# Designing a nanobody against a LysR family regulator

The target was a LysR family transcriptional regulator from Gammaproteobacteria, and the sequence used may represent a single domain of it. The binding site spanned helical surfaces and adjoining strands, with a mix of hydrophobic, polar and charged side chains.

Target sequence: MELAQPKMVRAVAQTGSVAQAALQLHCVPSNITTRIKQLESELGTPLFIRAGRGLAISAAGEIFLDYCERILG

Starting nanobody (VHH): QVQLQESGGGLVQAGGSLRVSCAASGRSISTYSMAWFRQAPGKEREFLAAMTYDGGTRYGDSVRGRFTISRDYAKNSVDLQLDGLRPEDTAVYYCAAQYYGPASGTEEYYRYWGQGTQVTVSS

Predicted complex (target, then binder):
């Protein structure tokens, strides 16, 4: 797991949007989508769910970020 | 894993004011977007107000100008000040939370919910 992946998960959680997260991180949206999907595959669970027109972090995603922030912070 | 408990509900006369409070435990509210909804008998749950983890606010149209959302980091709570109350404000008031995220008026967005507090406005 690369250090960039937790930052991408956090940015999508904070904004509710891959597009807004990409603006915040100065990258293209497809880069975020690809990296998050890779992470979800490695973890075996979705980190985001649809909520209306946006994304909400899943329970697993919340646990993931809390763990990463404790270790990396 | 945040747990929410509403308090401050009760009986109040029309034109009065009431403050409802949502105490969070297990996690700091600094990483949660918090919202208030209400549900009157026989009606769908209605969005009232939200405050994002970073302090942004959003209000439902029916309560704009009468209700004010605020937070208290020391008490780890999010409060809703209810002013100018009317009998049609009678409902169970619910607190909801989601880890990070924008202010949302959609109840499906929020994972964590309190049990609610009854507000009754008499004429």
């Amino acid at each position: 797991m690369e250090l960039a992946q937790p930052k991408m998960v956090r940015a999508v959680a904070q904004t509710g949007s891959v597009a807004q997260a990409a603006l915040q991180l100065h990258c293209v949206p497809s880069n975020i989508t690809t990296r998050i999907k890779q992470l979800e595959s490695e973890l075996g669970t979705p980190l985001f769910i649809r909520a209306g027109r946006g994304l909400a972090i899943s329970a697993a995603g919340e646990i993931f970020l809390d763990y990463c922030e404790r270790i990396l912070g | 894993q945040v747990q929410l408990q509403e308090s401050g509900g009760g009986l109040v006369q029309a034109g009065g004011s009431l403050r409802v409070s949502c105490a969070a435990s297990g996690r700091s509210i600094s990483t949660y977007s918090m919202a208030w909804f209400r549900q009157a008998p026989g009606k769908e749950r209605e969005f009232l107000a939200a405050m994002t983890y970073d302090g942004g606010t959003r209000y439902g149209d029916s309560v704009r100008g009468r209700f004010t959302i605020s937070r208290d980091y020391a008490k780890n709570s999010v409060d809703l000040q209810l002013d100018g109350l009317r009998p049609e404000d009678t409902a169970v008031y619910y607190c909801a939370a989601q880890y990070y995220g924008p202010a949302s008026g959609t109840e499906e967005y929020y994972r964590y919910w309190g049990q609610g507090t009854q507000v009754t406005v008499s004429s």

All structures and changes in binding described here came from computational evaluation of predicted interfaces, not from experiment. Residues are numbered sequentially along each chain, without an antibody numbering scheme.

The nanobody initially bound mainly through CDR3, which reached from target Ala13 and Gln14 to the stretch between Ala51 and Leu65. CDR1 met target Glu62 and Asp66, while CDR2 rested on target Gln14. Every mutation was made in the nanobody, and each variant was built on and compared with the current lead, the best design up to that point.

## Tyr53Trp and Tyr109Phe

In the starting design, Tyr53 of CDR2 lay against target Gln14, and Tyr109 of CDR3 covered target Ala51 and Ala56. Changing them to tryptophan and phenylalanine gave a variant that scored above the start and became the current lead.

Both rings kept their partners, and nanobody Tyr99 gained a hydrogen bond to target Glu69. A broader ring may have suited the glutamine, and a less polar one the alanines, but their contributions were not separated.

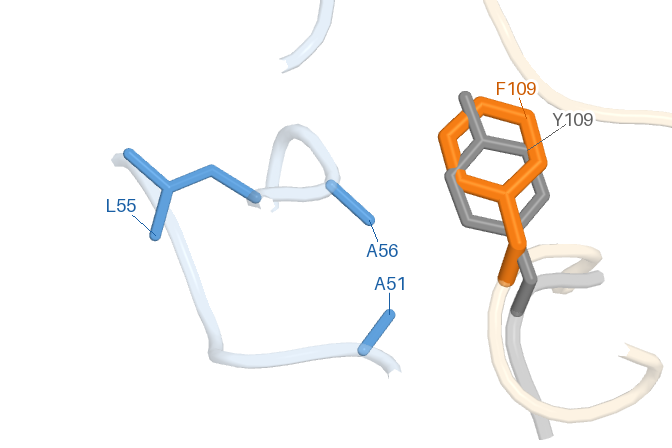
Tyr109Phe beside target Ala51, Leu55 and Ala56, with the old side chain gray, the new one orange and target residues blue. The close-ups each come from a single predicted structure, whose polar contacts are dashed; only those that persist from model to model count as bonds in the text.

## Gln98Phe and Arg111Tyr

CDR3 residues Gln98 and Arg111 both hydrogen-bonded to the backbone of target Ile57, and Arg111 also leaned on target Ser58 and Ala59. With aromatics at both positions, the variant scored far below the current lead.

Phe98 packed against target Ala56 and Ile57, while Tyr111 retained only Ser58. The added packing apparently did not repay the lost backbone bonds in this setting.

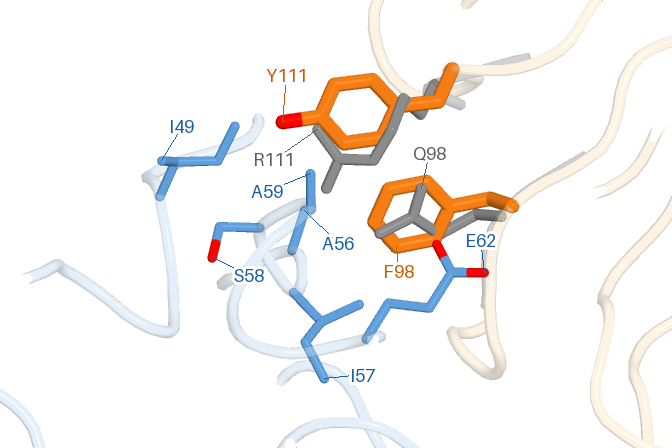
Arg111Tyr and Gln98Phe near target Ala56, Ile57, Ser58 and Glu62.

## Asp54Tyr, Gln98Phe and Arg111Tyr

The same two mutations at the residues bonded to target Ile57 were combined with a tyrosine at nanobody Asp54, a CDR2 position without a steady target contact. This combination was expected to reduce affinity greatly.

No reliable binding pose emerged. Tyr54 did not rescue the pair, though its own effect remained unknown.

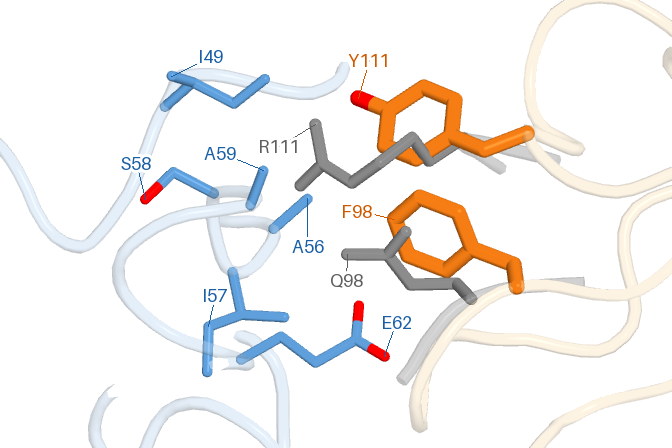
Arg111Tyr and Gln98Phe with target Ile49, Ala56 to Ala59, and Glu62.

## Gln98Phe, Pro102Asn and Arg111Tyr

Here the pair was joined by an asparagine in place of CDR3 Pro102, which had packed against target Thr15. The variant scored above the current lead and replaced it, carrying all three mutations forward.

Phe98 sat on target Ala56, and Tyr111 covered target Ser58 and Ala59 while hydrogen-bonding to Glu62. Nanobody Trp53 gained a bond to the backbone of target Gln14, and Phe109 extended onto target Ile49 and Gly54.

Only Pro102Asn distinguished this variant from the pair alone, yet Asn102 merely grazed target Thr15. Removing proline's backbone constraint may have let the loop seat its aromatic rings better.

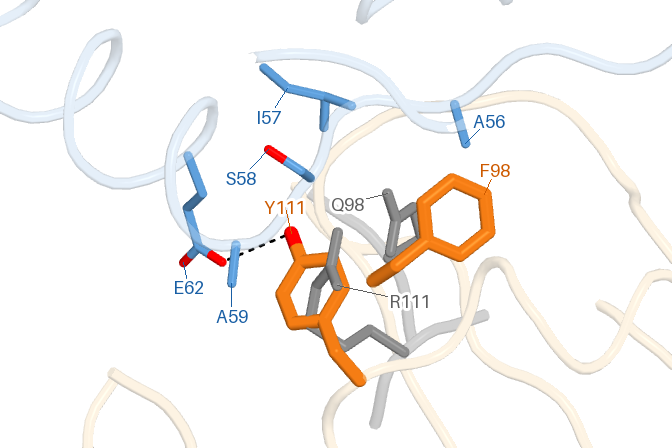
Arg111Tyr and Gln98Phe alongside target Ala56 to Ala59 and Glu62.

## Trp53Lys and Tyr99Arg

Two nanobody aromatics became positively charged: Trp53, which packed on and bonded to target Gln14, and CDR3 Tyr99, which lay across target Ile57, Glu62 and Leu65. The result scored far below the current lead.

The complex could not be modelled with confidence. Although acidic target residues were nearby, flexible charged chains probably made poor substitutes for broad rings.

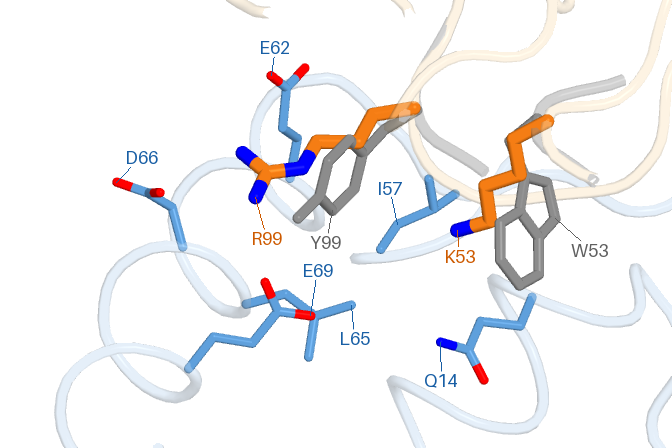
Tyr99Arg and Trp53Lys laid onto the earlier design's pose, near target Gln14, Ile57, Glu62 and Leu65.

## Tyr100Ile, Gly101Phe and Phe109Tyr

In CDR3, Tyr100 packed on target Ala13 and Gln14 and bonded to Glu69, while Gly101 made a backbone-to-backbone hydrogen bond with Ala13. Nanobody Phe109 covered target Ile49, Ala51 and Gly54 to Ala56. Mutating all three was expected to reduce affinity sharply.

No dependable pose was found. Tyrosine had been accommodated at 109 in the starting design, so the lost ring at 100 or added bulk at 101 seemed likelier causes.

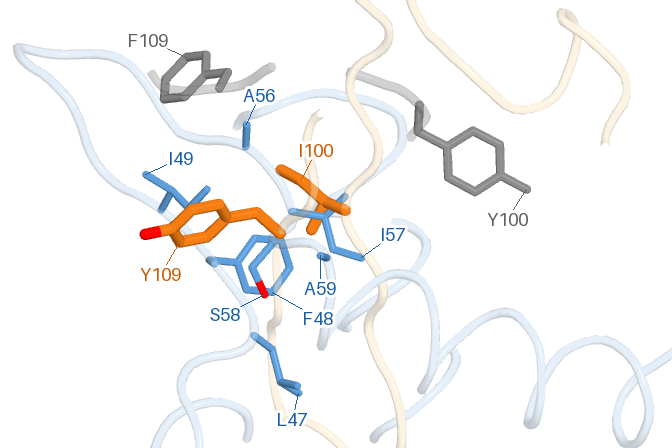
Phe109Tyr and Tyr100Ile laid onto the earlier design's pose, with target Ile49, Ala56 and Ile57 among the residues drawn.

## Glu108Pro

CDR3 Glu108 only brushed target Ile49 and Ala51. Proline at this position scored far below the current lead.

The binding mode became uncertain, which such slight contacts could hardly explain. Proline restricts the backbone and lacks an amide hydrogen, so it may have distorted the loop beside nanobody Phe109.

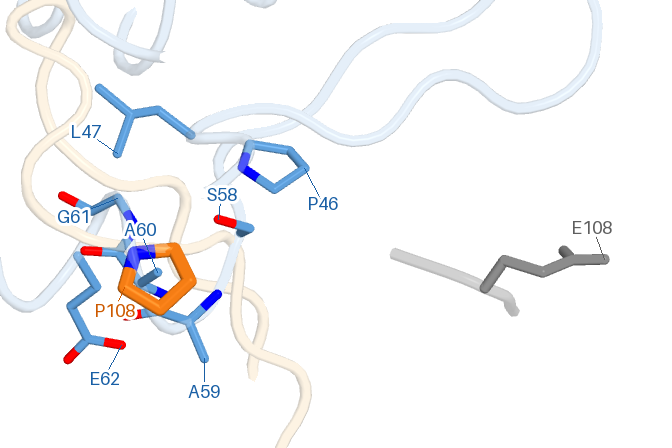
Glu108Pro laid onto the earlier design's pose, with target Pro46, Leu47 and Ser58 to Glu62.

## Tyr99Pro and Phe109Arg

This variant replaced the nanobody rings at 99, on target Ile57, Glu62 and Leu65, and at 109, on the strands around target Ala51 and Ala56. A large reduction in affinity was expected.

It yielded no convincing pose. Proline lacked tyrosine's reach and arginine brought charge to a mostly nonpolar patch, so either could have been responsible.

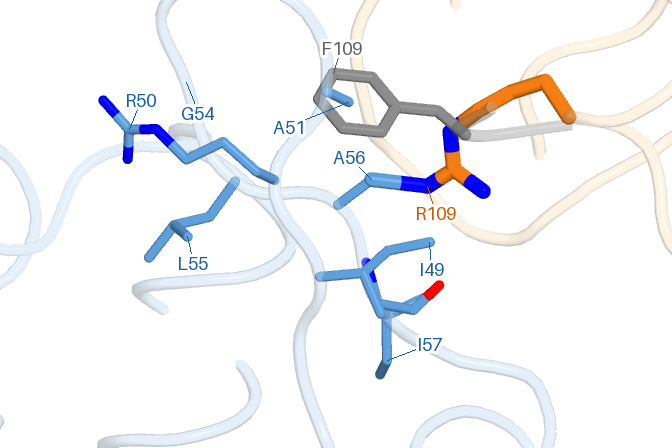
Phe109Arg among target Ile49 to Ala51 and Gly54 to Ile57.

## Asn102Val

Nanobody Asn102, in light contact with target Thr15, was changed to valine. The variant scored far below the current lead and had no trustworthy pose.

Proline and valine had now both fared worse than asparagine alongside Phe98 and Tyr111. Both are nonpolar and limit backbone geometry, suggesting that this position needed conformational freedom, a polar group, or both.

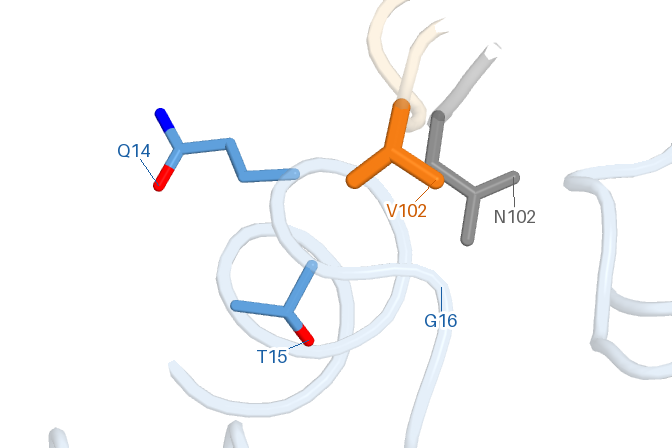
Asn102Val next to target Gln14, Thr15 and Gly16.

## Tyr99Leu and Tyr100Thr

These adjacent nanobody tyrosines joined two parts of the target, with Tyr99 on Ile57, Glu62 and Leu65, and Tyr100 on Ala13, Gln14 and Glu69. Exchanging them for leucine and threonine was expected to reduce affinity substantially.

The nanobody could not be placed reliably. Leucine preserved hydrophobicity, but the two smaller side chains together probably could not fill the space.

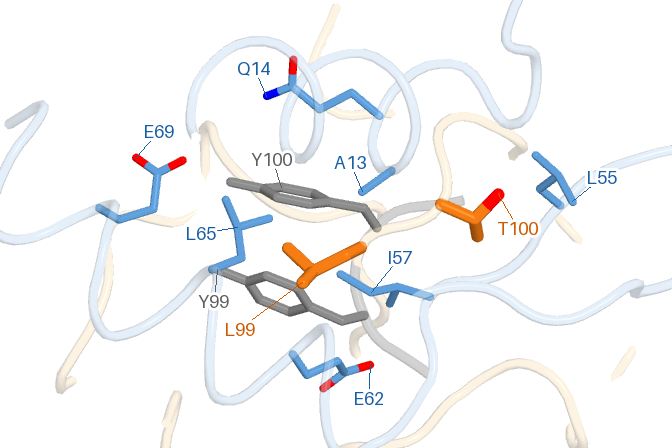
Tyr99Leu and Tyr100Thr near target Ala13, Gln14, Ile57, Glu62 and Leu65.

## Arg27Gly

CDR1 Arg27 formed a salt bridge with target Asp66. When it was cut back to glycine, the design scored far below the current lead.

Gly27 made no lasting contact. Nanobody Asn102 and Tyr111 gained bonds to the backbones of target Thr15 and Ser58, respectively, but these did not compensate. The salt bridge probably mattered, although glycine may also have loosened CDR1.

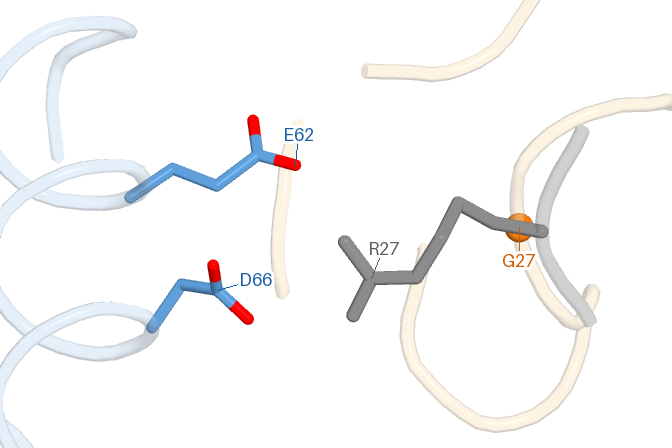
Arg27Gly with target Glu62 and Asp66.

## Thr52Ser

CDR2 Thr52 had no steady contact with the target, and serine removed just a methyl group. This mutation was expected to enhance affinity, and the variant became the current lead.

Ser52 also stayed clear of the target, while nanobody Asn102 gained a bond to the backbone of target Thr15. That bond had appeared with Arg27Gly too, so it was no guarantee of improvement. A subtle shift in loop packing was possible, but the contacts did not settle the cause.

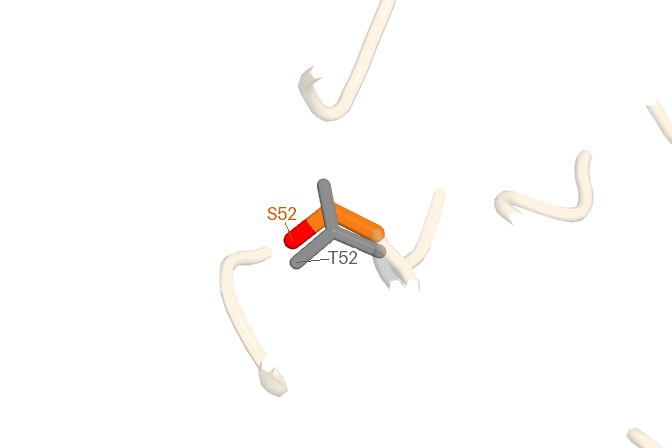
Thr52Ser, with no target residue close enough to be drawn.

## Tyr111Trp and Tyr112His

Both of these CDR3 tyrosines hydrogen-bonded to target Glu62. Tyr112 also packed against it, and Tyr111 covered target Ser58 and Ala59. The tryptophan and histidine variant scored far below the current lead.

Trp111 additionally reached target Ile49 but lost the Glu62 bond, while His112 kept its bond but lost the packing. Extra hydrophobic contact seemingly could not offset a poorer grip on the glutamate.

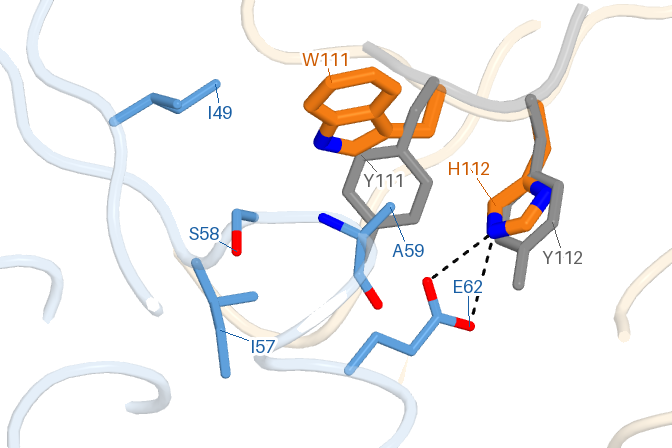
Tyr111Trp and Tyr112His near target Ile49, Ser58, Ala59 and Glu62.

## Tyr99Asp and Tyr100Thr

Nanobody Tyr99 still lay on target Ile57, Glu62 and Leu65, while Tyr100 packed on target Ala13 and Gln14 and now bonded to Gln14. With aspartate and threonine in their places, expected affinity fell steeply.

No credible pose remained. Besides the loss of both rings, a negative charge near target Glu62 was probably unfavorable.

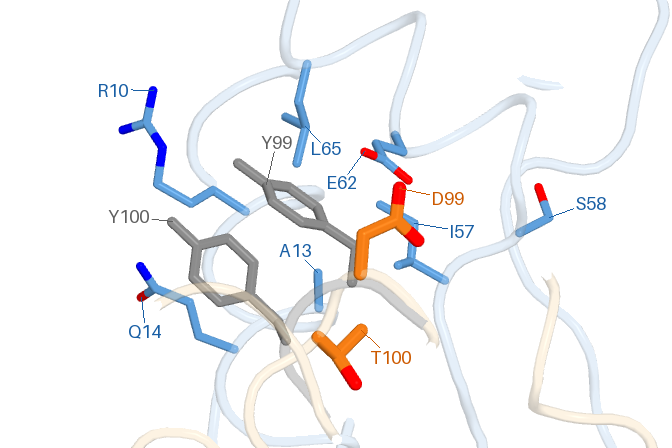
Tyr99Asp and Tyr100Thr laid onto the earlier design's pose, near target Ala13, Gln14, Ile57, Glu62 and Leu65.

## Tyr111Arg

Nanobody Tyr111, packed on target Ser58 and Ala59 and bonded to Glu62, was returned to its original arginine. The reversion scored far below the current lead.

Arg111 touched only target Ala59, without recovering the Ile57 backbone bond, and nanobody Phe109 lost target Ile49. Which residue suited position 111 thus appeared to depend on the surrounding loop, with tyrosine preferred alongside Phe98 and Asn102.

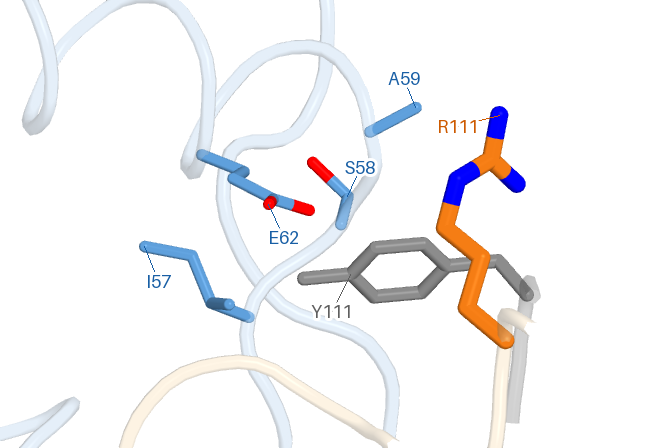
Tyr111Arg beside target Ile57, Ser58, Ala59 and Glu62.

## Tyr100Phe, Tyr111Asn and Tyr112Trp

Three hydrogen-bonding nanobody tyrosines were changed: Tyr100 at target Gln14, and Tyr111 and Tyr112 at target Glu62. Together the mutations were expected to reduce affinity markedly.

Phe100 added packing on target Arg10 but could not bond to Gln14. Asn111 bonded to the backbone of target Ile57 and gave up Ser58 and Glu62, whereas Trp112 preserved both kinds of Glu62 contact. The losses at 100 and 111 were the more plausible causes.

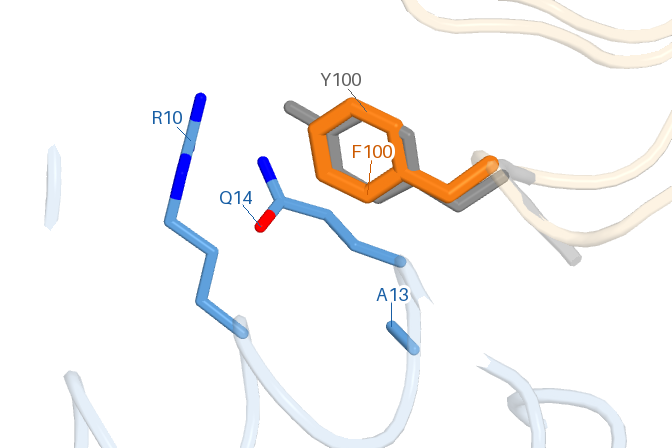
Tyr100Phe beside target Arg10, Ala13 and Gln14.

## Tyr100Trp and Phe109Met

Tryptophan replaced nanobody Tyr100 at target Ala13 and Gln14, and methionine replaced Phe109 on the patch from target Ile49 to Ala56. This variant scored far below the current lead.

Trp100 kept the packing but lost the Gln14 bond. Met109 no longer reached target Ile49, although nanobody Thr106 gained contact with target Ala51. Either loss could have contributed, suggesting that similar chemistry did not ensure a similar fit.

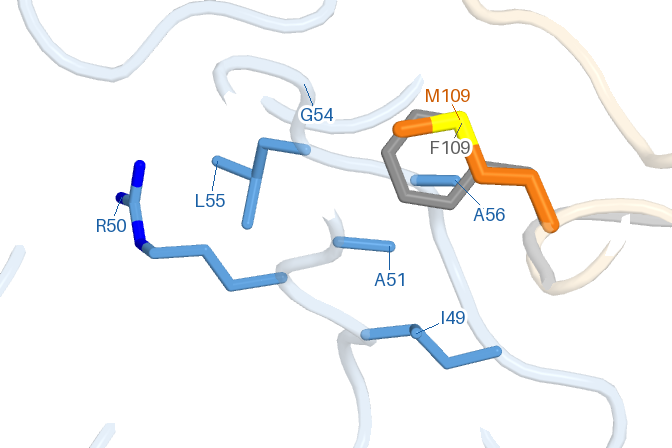
Phe109Met among target Ile49, Ala51, Gly54, Leu55 and Ala56.

## The resulting design

The best design overall was the Thr52Ser variant, which also carried Tyr53Trp, Gln98Phe, Pro102Asn, Tyr109Phe and Arg111Tyr. It scored far above the starting nanobody, and its interface was predicted with confidence.

Final sequence: QVQLQESGGGLVQAGGSLRVSCAASGRSISTYSMAWFRQAPGKEREFLAAMSWDGGTRYGDSVRGRFTISRDYAKNSVDLQLDGLRPEDTAVYYCAAFYYGNASGTEEFYYYWGQGTQVTVSS

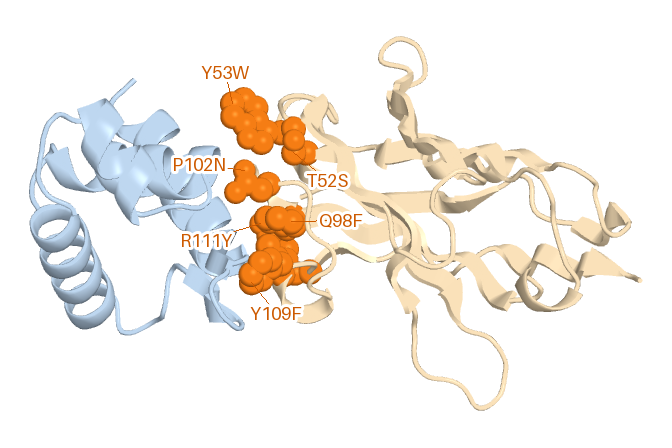
The whole final complex, with the target pale blue, the nanobody pale orange and side chains that differ from the start as orange spheres.

## What this target wants from a binder

The predictions favored broad aromatic coverage. Nanobody Phe109 covered the target strands from Ile49 to Ala56, with Phe98 also on Ala56. Nanobody Tyr99 spanned target Ile57, Glu62 and Leu65, while Trp53 and Tyr100 both packed on and bonded to target Gln14.

They also favored specific polar anchors. Nanobody Tyr32, Tyr111 and Tyr112 hydrogen-bonded to target Glu62, and Arg27 paired with target Asp66 despite the nearby like charge of target Arg70. Nanobody Gly101 and Asn102 held the target backbone at Ala13 and Thr15. Asn102 appeared to enable the rings at 98 and 111, and Ser52 was preferred to threonine without touching the target.

The predictions argued against removing Arg27, placing proline at 108, or putting proline or valine at 102 in this loop. They also disfavored combinations that traded the interface rings for small or charged side chains, or gave up hydrogen bonds to target Gln14 and Glu62 for extra packing, although the individual mutations in those combinations were mostly not tested alone.